# Reshaping a minibinder for a DUF192 protein

Our target was a DUF192 domain-containing protein from Sphingomonadales.

Target sequence: MKSILGPVLLSLMATGLAAGGCTPSAEQPKAAASETTATRHPVSGLAIVPVTLTIDGKTHEIAAEYAGTPQERARGLMFRTELGADEGMIFDFSTTDSQPSRQGFWMKNTVIPLDIIFVKVDGTIDTIGANAEPYSLESVRSTGPVMYVLELAGGRAAELGLEAGDKVTFTAPAG

Starting binder: LPYRFLYNFEKIFEFFQKVFPGMFDDIDVDKLSEEEEDEIMKEMYEEFEKNPELWDKYFAFLSQ

Here is the predicted structure of the unmutated complex.
Amino acid sequence: MKSILGPVLLSLMATGLAAGGCTPSAEQPKAAASETTATRHPVSGLAIVPVTLTIDGKTHEIAAEYAGTPQERARGLMFRTELGADEGMIFDFSTTDSQPSRQGFWMKNTVIPLDIIFVKVDGTIDTIGANAEPYSLESVRSTGPVMYVLELAGGRAAELGLEAGDKVTFTAPAG
Amino acid sequence: LPYRFLYNFEKIFEFFQKVFPGMFDDIDVDKLSEEEEDEIMKEMYEEFEKNPELWDKYFAFLSQ
Repeated sequence: MKSILGPVLLSLMATGLAAGGCTPSAEQPKAAASETTATRHPVSGLAIVPVTLTIDGKTHEIAAEYAGTPQERARGLMFRTELGADEGMIFDFSTTDSQPSRQGFWMKNTVIPLDIIFVKVDGTIDTIGANAEPYSLESVRSTGPVMYVLELAGGRAAELGLEAGDKVTFTAPAG
Repeated sequence: LPYRFLYNFEKIFEFFQKVFPGMFDDIDVDKLSEEEEDEIMKEMYEEFEKNPELWDKYFAFLSQ
């Protein structure tokens, strides 16, 4: 039996690209800028999705890192020293949970204050844990069952006038 | 590496009962105060710190 077909085909395709995992995509900002590449956060590698806040009929957009897996959600914004005024993280539990549930949250290893916004399955805000204290192990909890959490820089919800009952909408990334 | 913990108390409690049969057998989760939940949560988190391998098991449990 000949082994000619398998080795040649595999070496052409697989071996060369493994070493070139760092092909100069960073050197081709033009190609990245002109292409509809999924936007990824440079620190976490998470997809960035637009999150729309609707406050008294007016909209505001947040560029949020999307945390969909249990690992991504558990890591959160740990050790981040900066979060821009229109940046955040959206935690999506619908990836693993068929039903909304009451959620709790710690500020363990979180070095900046955060607003923790608990969002019901219908996209309305349940509660806001405003200005959660860095490093605190006091639980910040939703009042009722939620499916999502949005985190903003501490104080940002107050600046926007965001309150329980306001709407938070987004579309999960394609993957 | 430690994780920041965004948790569903009932799910993490169920996980611990599976991994440590008999732990917290006398606890009725529906009757816990928030303070009691917090104390139990801290005990469960200490177990993760002692046994970091539990994180992978917990994440697998959540993904089922």

Every structure and binding effect I describe was computed, and none was measured.

## The binder's N-terminal loop

The first step was F5M+N8W. In the binder's loop, F5 lay against target W106, their backbones hydrogen-bonded, while N8 hydrogen-bonded to target S101 and Q103. Introduce the pair, and what you got was a decline in predicted binding. The model could no longer place the binder reliably, and I could not assign that to either replacement alone. The starting design remained the parent sequence.

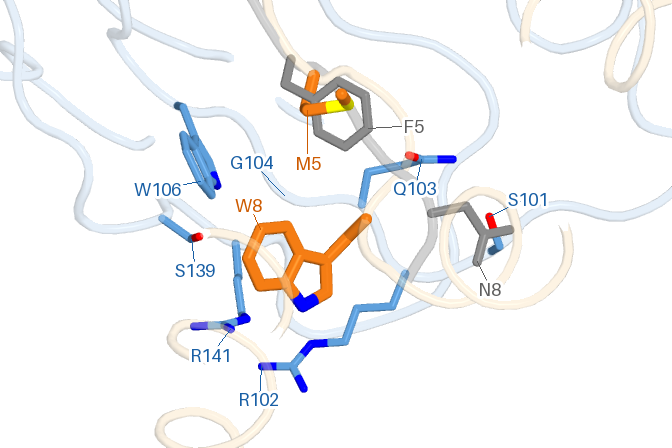
F5M+N8W near target S101, Q103 and W106, with old side chains in gray, new ones in orange and target residues in blue. Only one of the repeated predictions is pictured each time, with dashes for its possible hydrogen bonds; the discussion ignores those that don't recur across predictions.

Next came Y7L. The tyrosine rested on target G104, paired with its backbone and hydrogen-bonded to S139. By the model's reckoning, the variant was a weaker binder than the parent sequence. Leucine kept the backbone pairing and touched S139, but had no hydroxyl to offer it. Binder F5 also lost its backbone bond to target W106, so the tyrosine may have steadied its neighbors too.

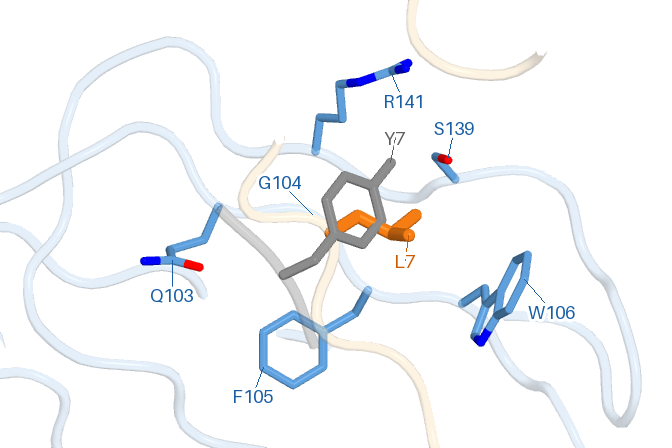
Y7L beside target G104, F105 and S139.

Then we had Y3E, at a ring that lay over target A74 and R75. The resulting binder was predicted to be far looser than the parent sequence. No dependable pose emerged. You might expect glutamate to suit a nearby arginine, but charge apparently could not substitute for the broad face of the ring.

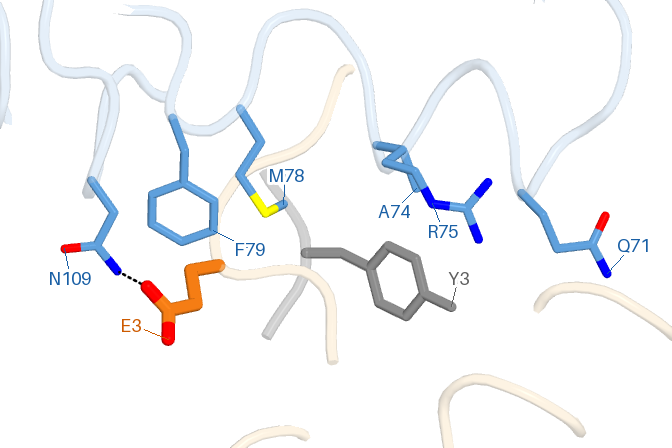
Y3E near target Q71, A74 and R75.

Binder L6 sat among the target's aromatic F91, F93 and F105, and the next replacement was L6K. With it, the modelled affinity fell. Lysine gained a salt bridge to E151 and touched R73, F91 and F105, but left F93. Putting a charge among those rings probably cost more than the salt bridge repaid.

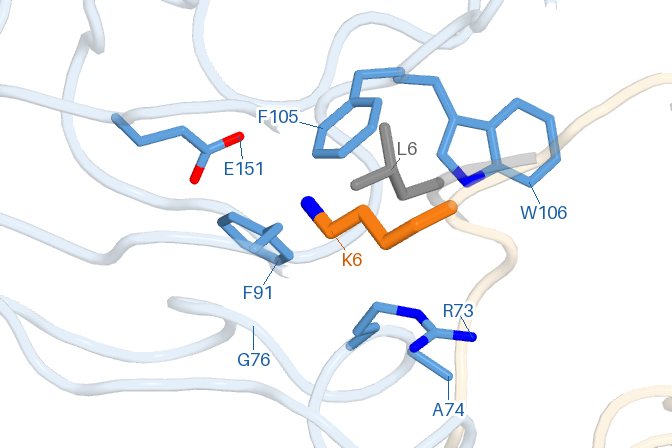
L6K among target R73, F91, F105 and E151.

At the same leucine, against the same rings, came L6V. Introduce valine, and what you got was an improvement in predicted binding. It nestled against target R73, F93 and F105, giving up F91. My inference is that a compact, nonpolar side chain fitted this spot more comfortably. The L6V design became the parent sequence.

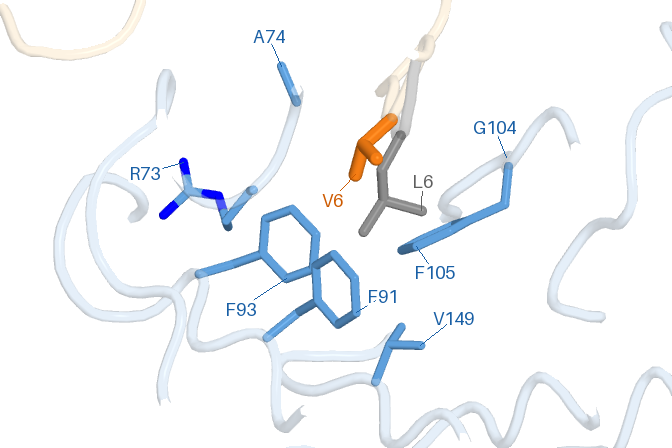
L6V with target R73, F93 and F105 around it.

## The loop and the second helix

The following step was F5M+E34D. F5 was the binder's loop contact with target W106, while E34, on the second helix, lay against target R141 with both a salt bridge and a hydrogen bond from its own backbone. By the model's reckoning, this variant was a stronger binder than the parent sequence, and both replacements were carried forward.

Methionine preserved the packing and backbone pairing with W106. Aspartate kept the backbone bond to R141 and made its salt bridge with R102. I could not divide the credit, but methionine's acceptability here cast suspicion back on N8W in the first step.

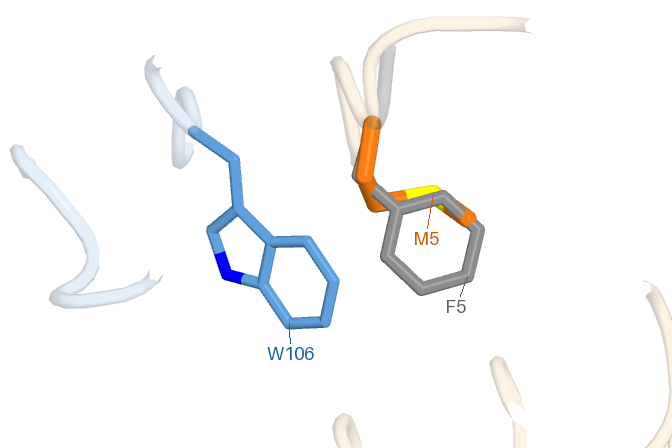
F5M beside target W106.

Now consider P2K+Y45F. Binder P2 touched target M78 and F79, its backbone bonding to R75, and Y45 on the second helix leaned on target W106 and K108. The resulting binder was computed to hold the target far more loosely than the parent sequence did. The pose shifted, and lysine only grazed M78, while phenylalanine retained the tyrosine's partners. That pointed toward the disturbed loop, though neither replacement was tested alone.

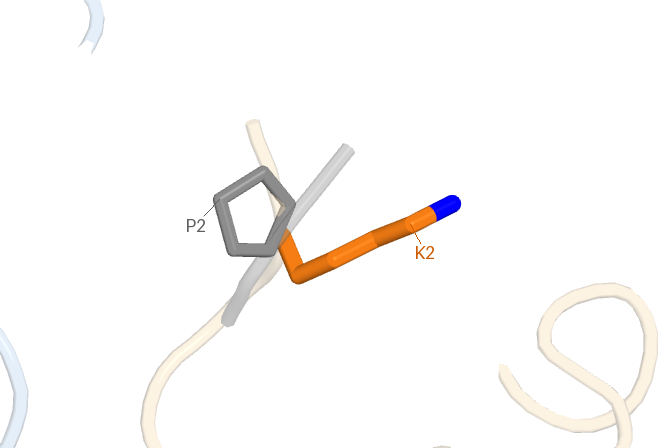
P2K, with the old binder superimposed on the new pose and no target residue near enough to draw.

Another pair was Y3W+K42F. By now, binder Y3 covered target Q71, A74 and R75 and hydrogen-bonded to Q71, while K42 only brushed target W106 and L137. With these replacements, the predicted affinity fell sharply. Tryptophan covered the same residues without the hydrogen bond, and phenylalanine settled onto W106 and L137. The missing bond may have mattered, but either bulky ring could have been responsible.

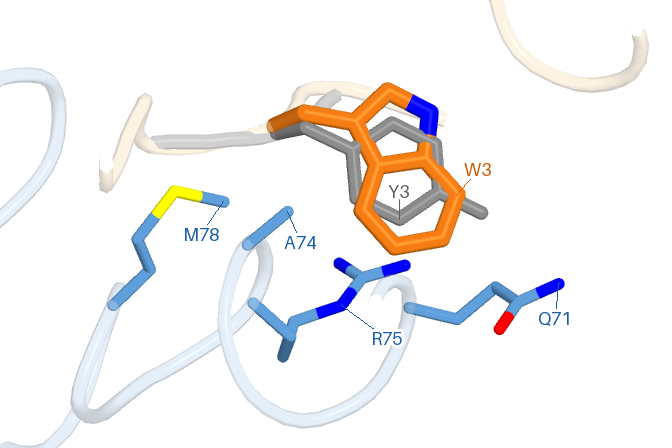
Y3W against target Q71, A74 and R75.

R4Q changed a well-connected loop residue. The binder's arginine formed a salt bridge with target E151, lay against M78 and W106, and hydrogen-bonded to the backbones of A74 and W106. Introduce glutamine, and what you got was a steep decline in predicted binding. It kept A74 and M78 and found the backbone of L77, but lost E151 and W106. Binder P2 and Y3 lost hydrogen bonds as well, suggesting that arginine's reach and charge anchored this whole stretch.

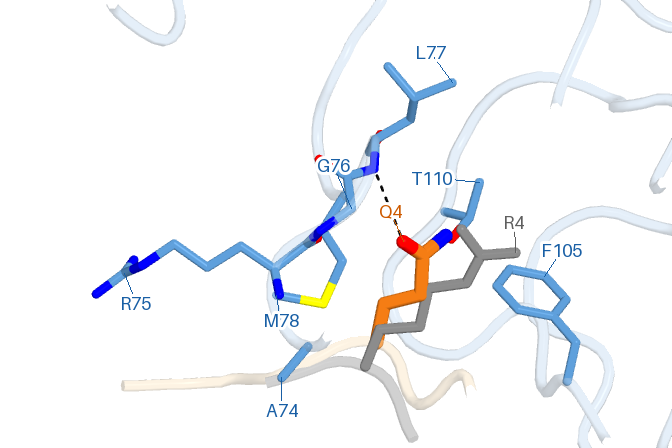
R4Q near target A74, L77, M78 and F105.

Y3L took us back to the tyrosine bonded to target Q71 and spread over A74 and R75. By the model's reckoning, the variant was a much weaker binder than the parent sequence, and its position on the target became uncertain. Hydrophobicity alone was apparently insufficient. Taken together, the replacements here suggested a need for tyrosine's particular combination of ring and hydroxyl.

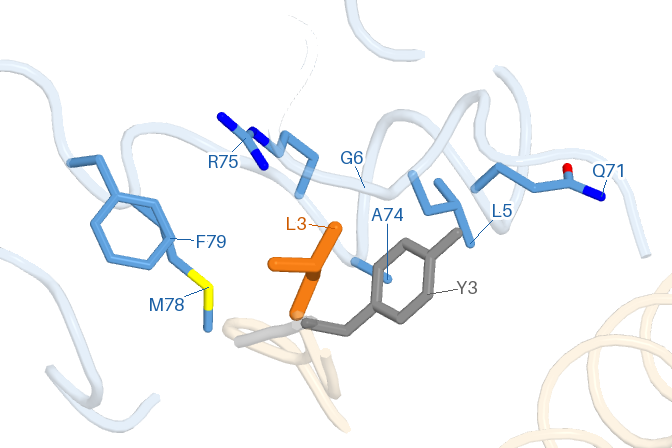
Y3L near target Q71, A74 and R75.

## The second helix opposite W106 and R141

On the helix, binder M41 made only glancing contact with target W106, and here the step was M41R. The resulting binder was predicted to be looser than the parent sequence. Arginine packed against W106 and hydrogen-bonded to S139, but binder M5 lost its backbone bond to W106. The long, charged side chain may have gained its contacts at the loop's expense.

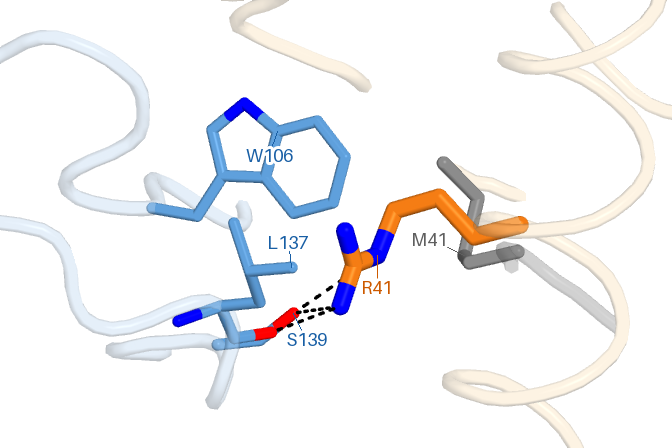
M41R beside target W106, L137 and S139.

Then came D34Q. The binder's aspartate paired with target R102 and rested on R141, to which its backbone hydrogen-bonded. With glutamine, the computed affinity dropped a long way. Packing against R141 survived, but the salt bridge and backbone bond did not, and the distant bond between binder Y3 and target Q71 vanished too. This step alone could not tell us which loss mattered.

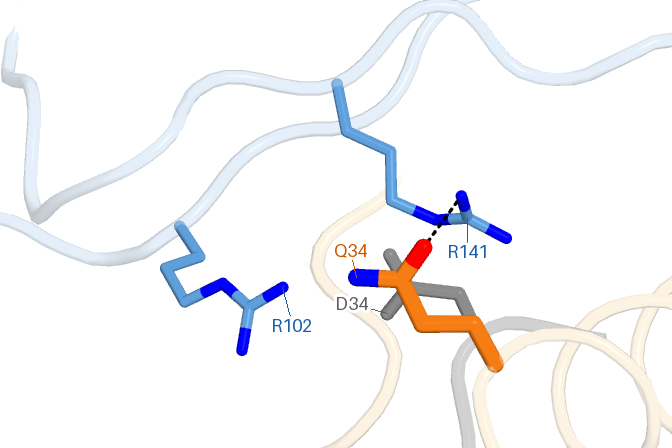
D34Q facing target R102 and R141.

D34L replaced that same aspartate, with its ties to target R102 and R141. Introduce leucine, and what you got was essentially no shift in predicted binding. Leucine also gave up the salt bridge, yet kept both the packing and the backbone bond to R141. So lost charge could hardly explain the glutamine result, and the backbone bond seemed the better candidate. The parent sequence kept its aspartate.

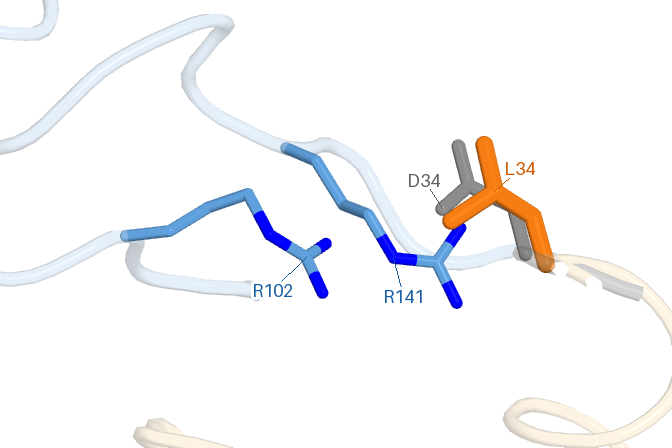
D34L facing target R102 and R141.

M41L revisited the methionine that skimmed target W106. By the model's reckoning, this variant was a stronger binder, and it became the parent sequence. Leucine touched W106, S139 and R141 only lightly, while binder V6 gained contact with target A74 and binder R4 stopped packing on W106. Those contacts did not clearly explain the gain. Perhaps leucine, uncharged and less flexible, helped the helix sit neatly beside the loop.

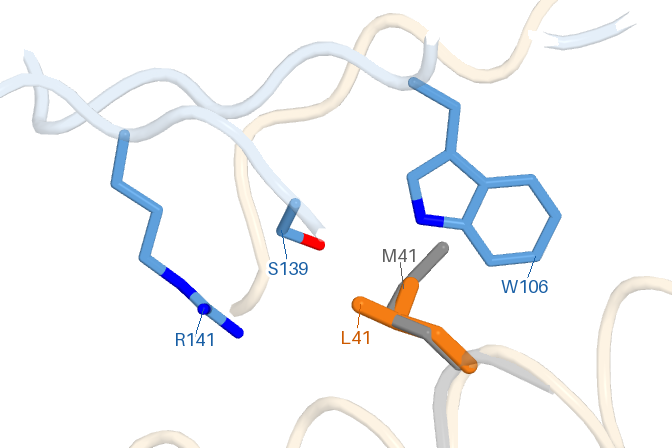
M41L near target W106, S139 and R141.

## Loop positions 2 and 23

With P2H we returned to the binder's proline, now resting on target M78 and F79. The resulting binder was predicted to be about as tight as the parent sequence. Histidine kept F79 and let go of M78, so its ring may have supplied comparable packing. Proline was retained.

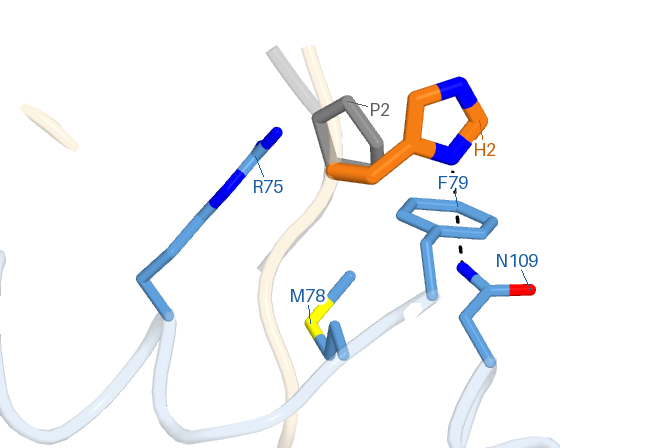
P2H near target M78 and F79.

M23K altered a binder loop residue that had no consistent contact with the target. With it, the modelled affinity stayed about where it was. Lysine found no lasting partner either, as you might expect away from the interface, although binder K42 lost its packing on target W106. The parent sequence was unchanged.

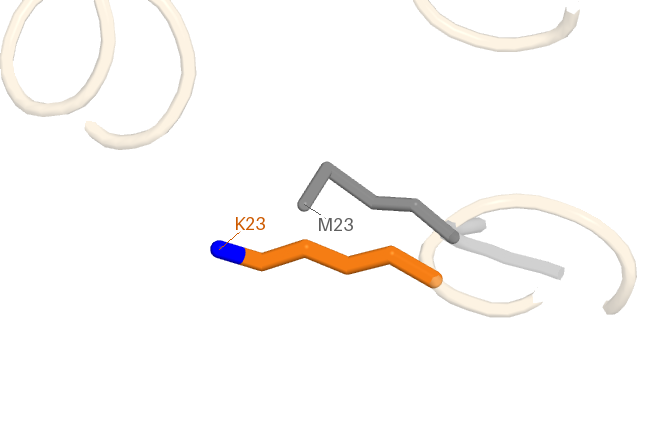
M23K, with no target residue close enough to be shown.

## What the predictions favor

The best design carried F5M+L6V+E34D+M41L. It was predicted to bind far better than the starting design, with a confidently modelled interface.

Final binder: LPYRMVYNFEKIFEFFQKVFPGMFDDIDVDKLSDEEEDEILKEMYEEFEKNPELWDKYFAFLSQ

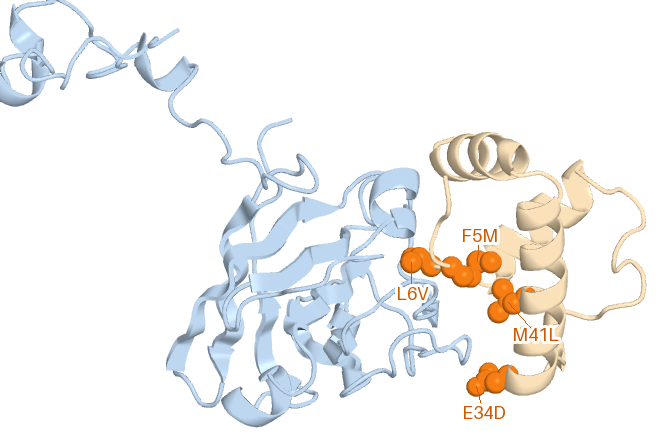
The final complex, with the target in pale blue, the binder in pale orange and the side chains that differ from the start as orange spheres.

For this target, the predictions favor a binder loop whose backbone pairs with target A74, G104 and W106. Along it, they favor tyrosine at position 3 for Q71, arginine at 4 for E151, a nonpolar residue such as methionine at 5 against W106, compact valine at 6 beside F93 and F105, and tyrosine at 7 for S139. Asparagine at 8, bonded to S101, is the cautious choice.

On the second helix, they favor leucine at 41 and a residue at 34 that preserves the backbone bond to target R141, as aspartate and leucine both did. The binder's E37 and D38 also paired with R141, and E49 with target K108, although those acids were never varied.

The predictions argue against replacing Y3, R4 or Y7, against positive charge at 6 or 41, and against glutamine at 34. They also discourage adding a salt bridge or hydrogen bond at the expense of the loop's fit against the target.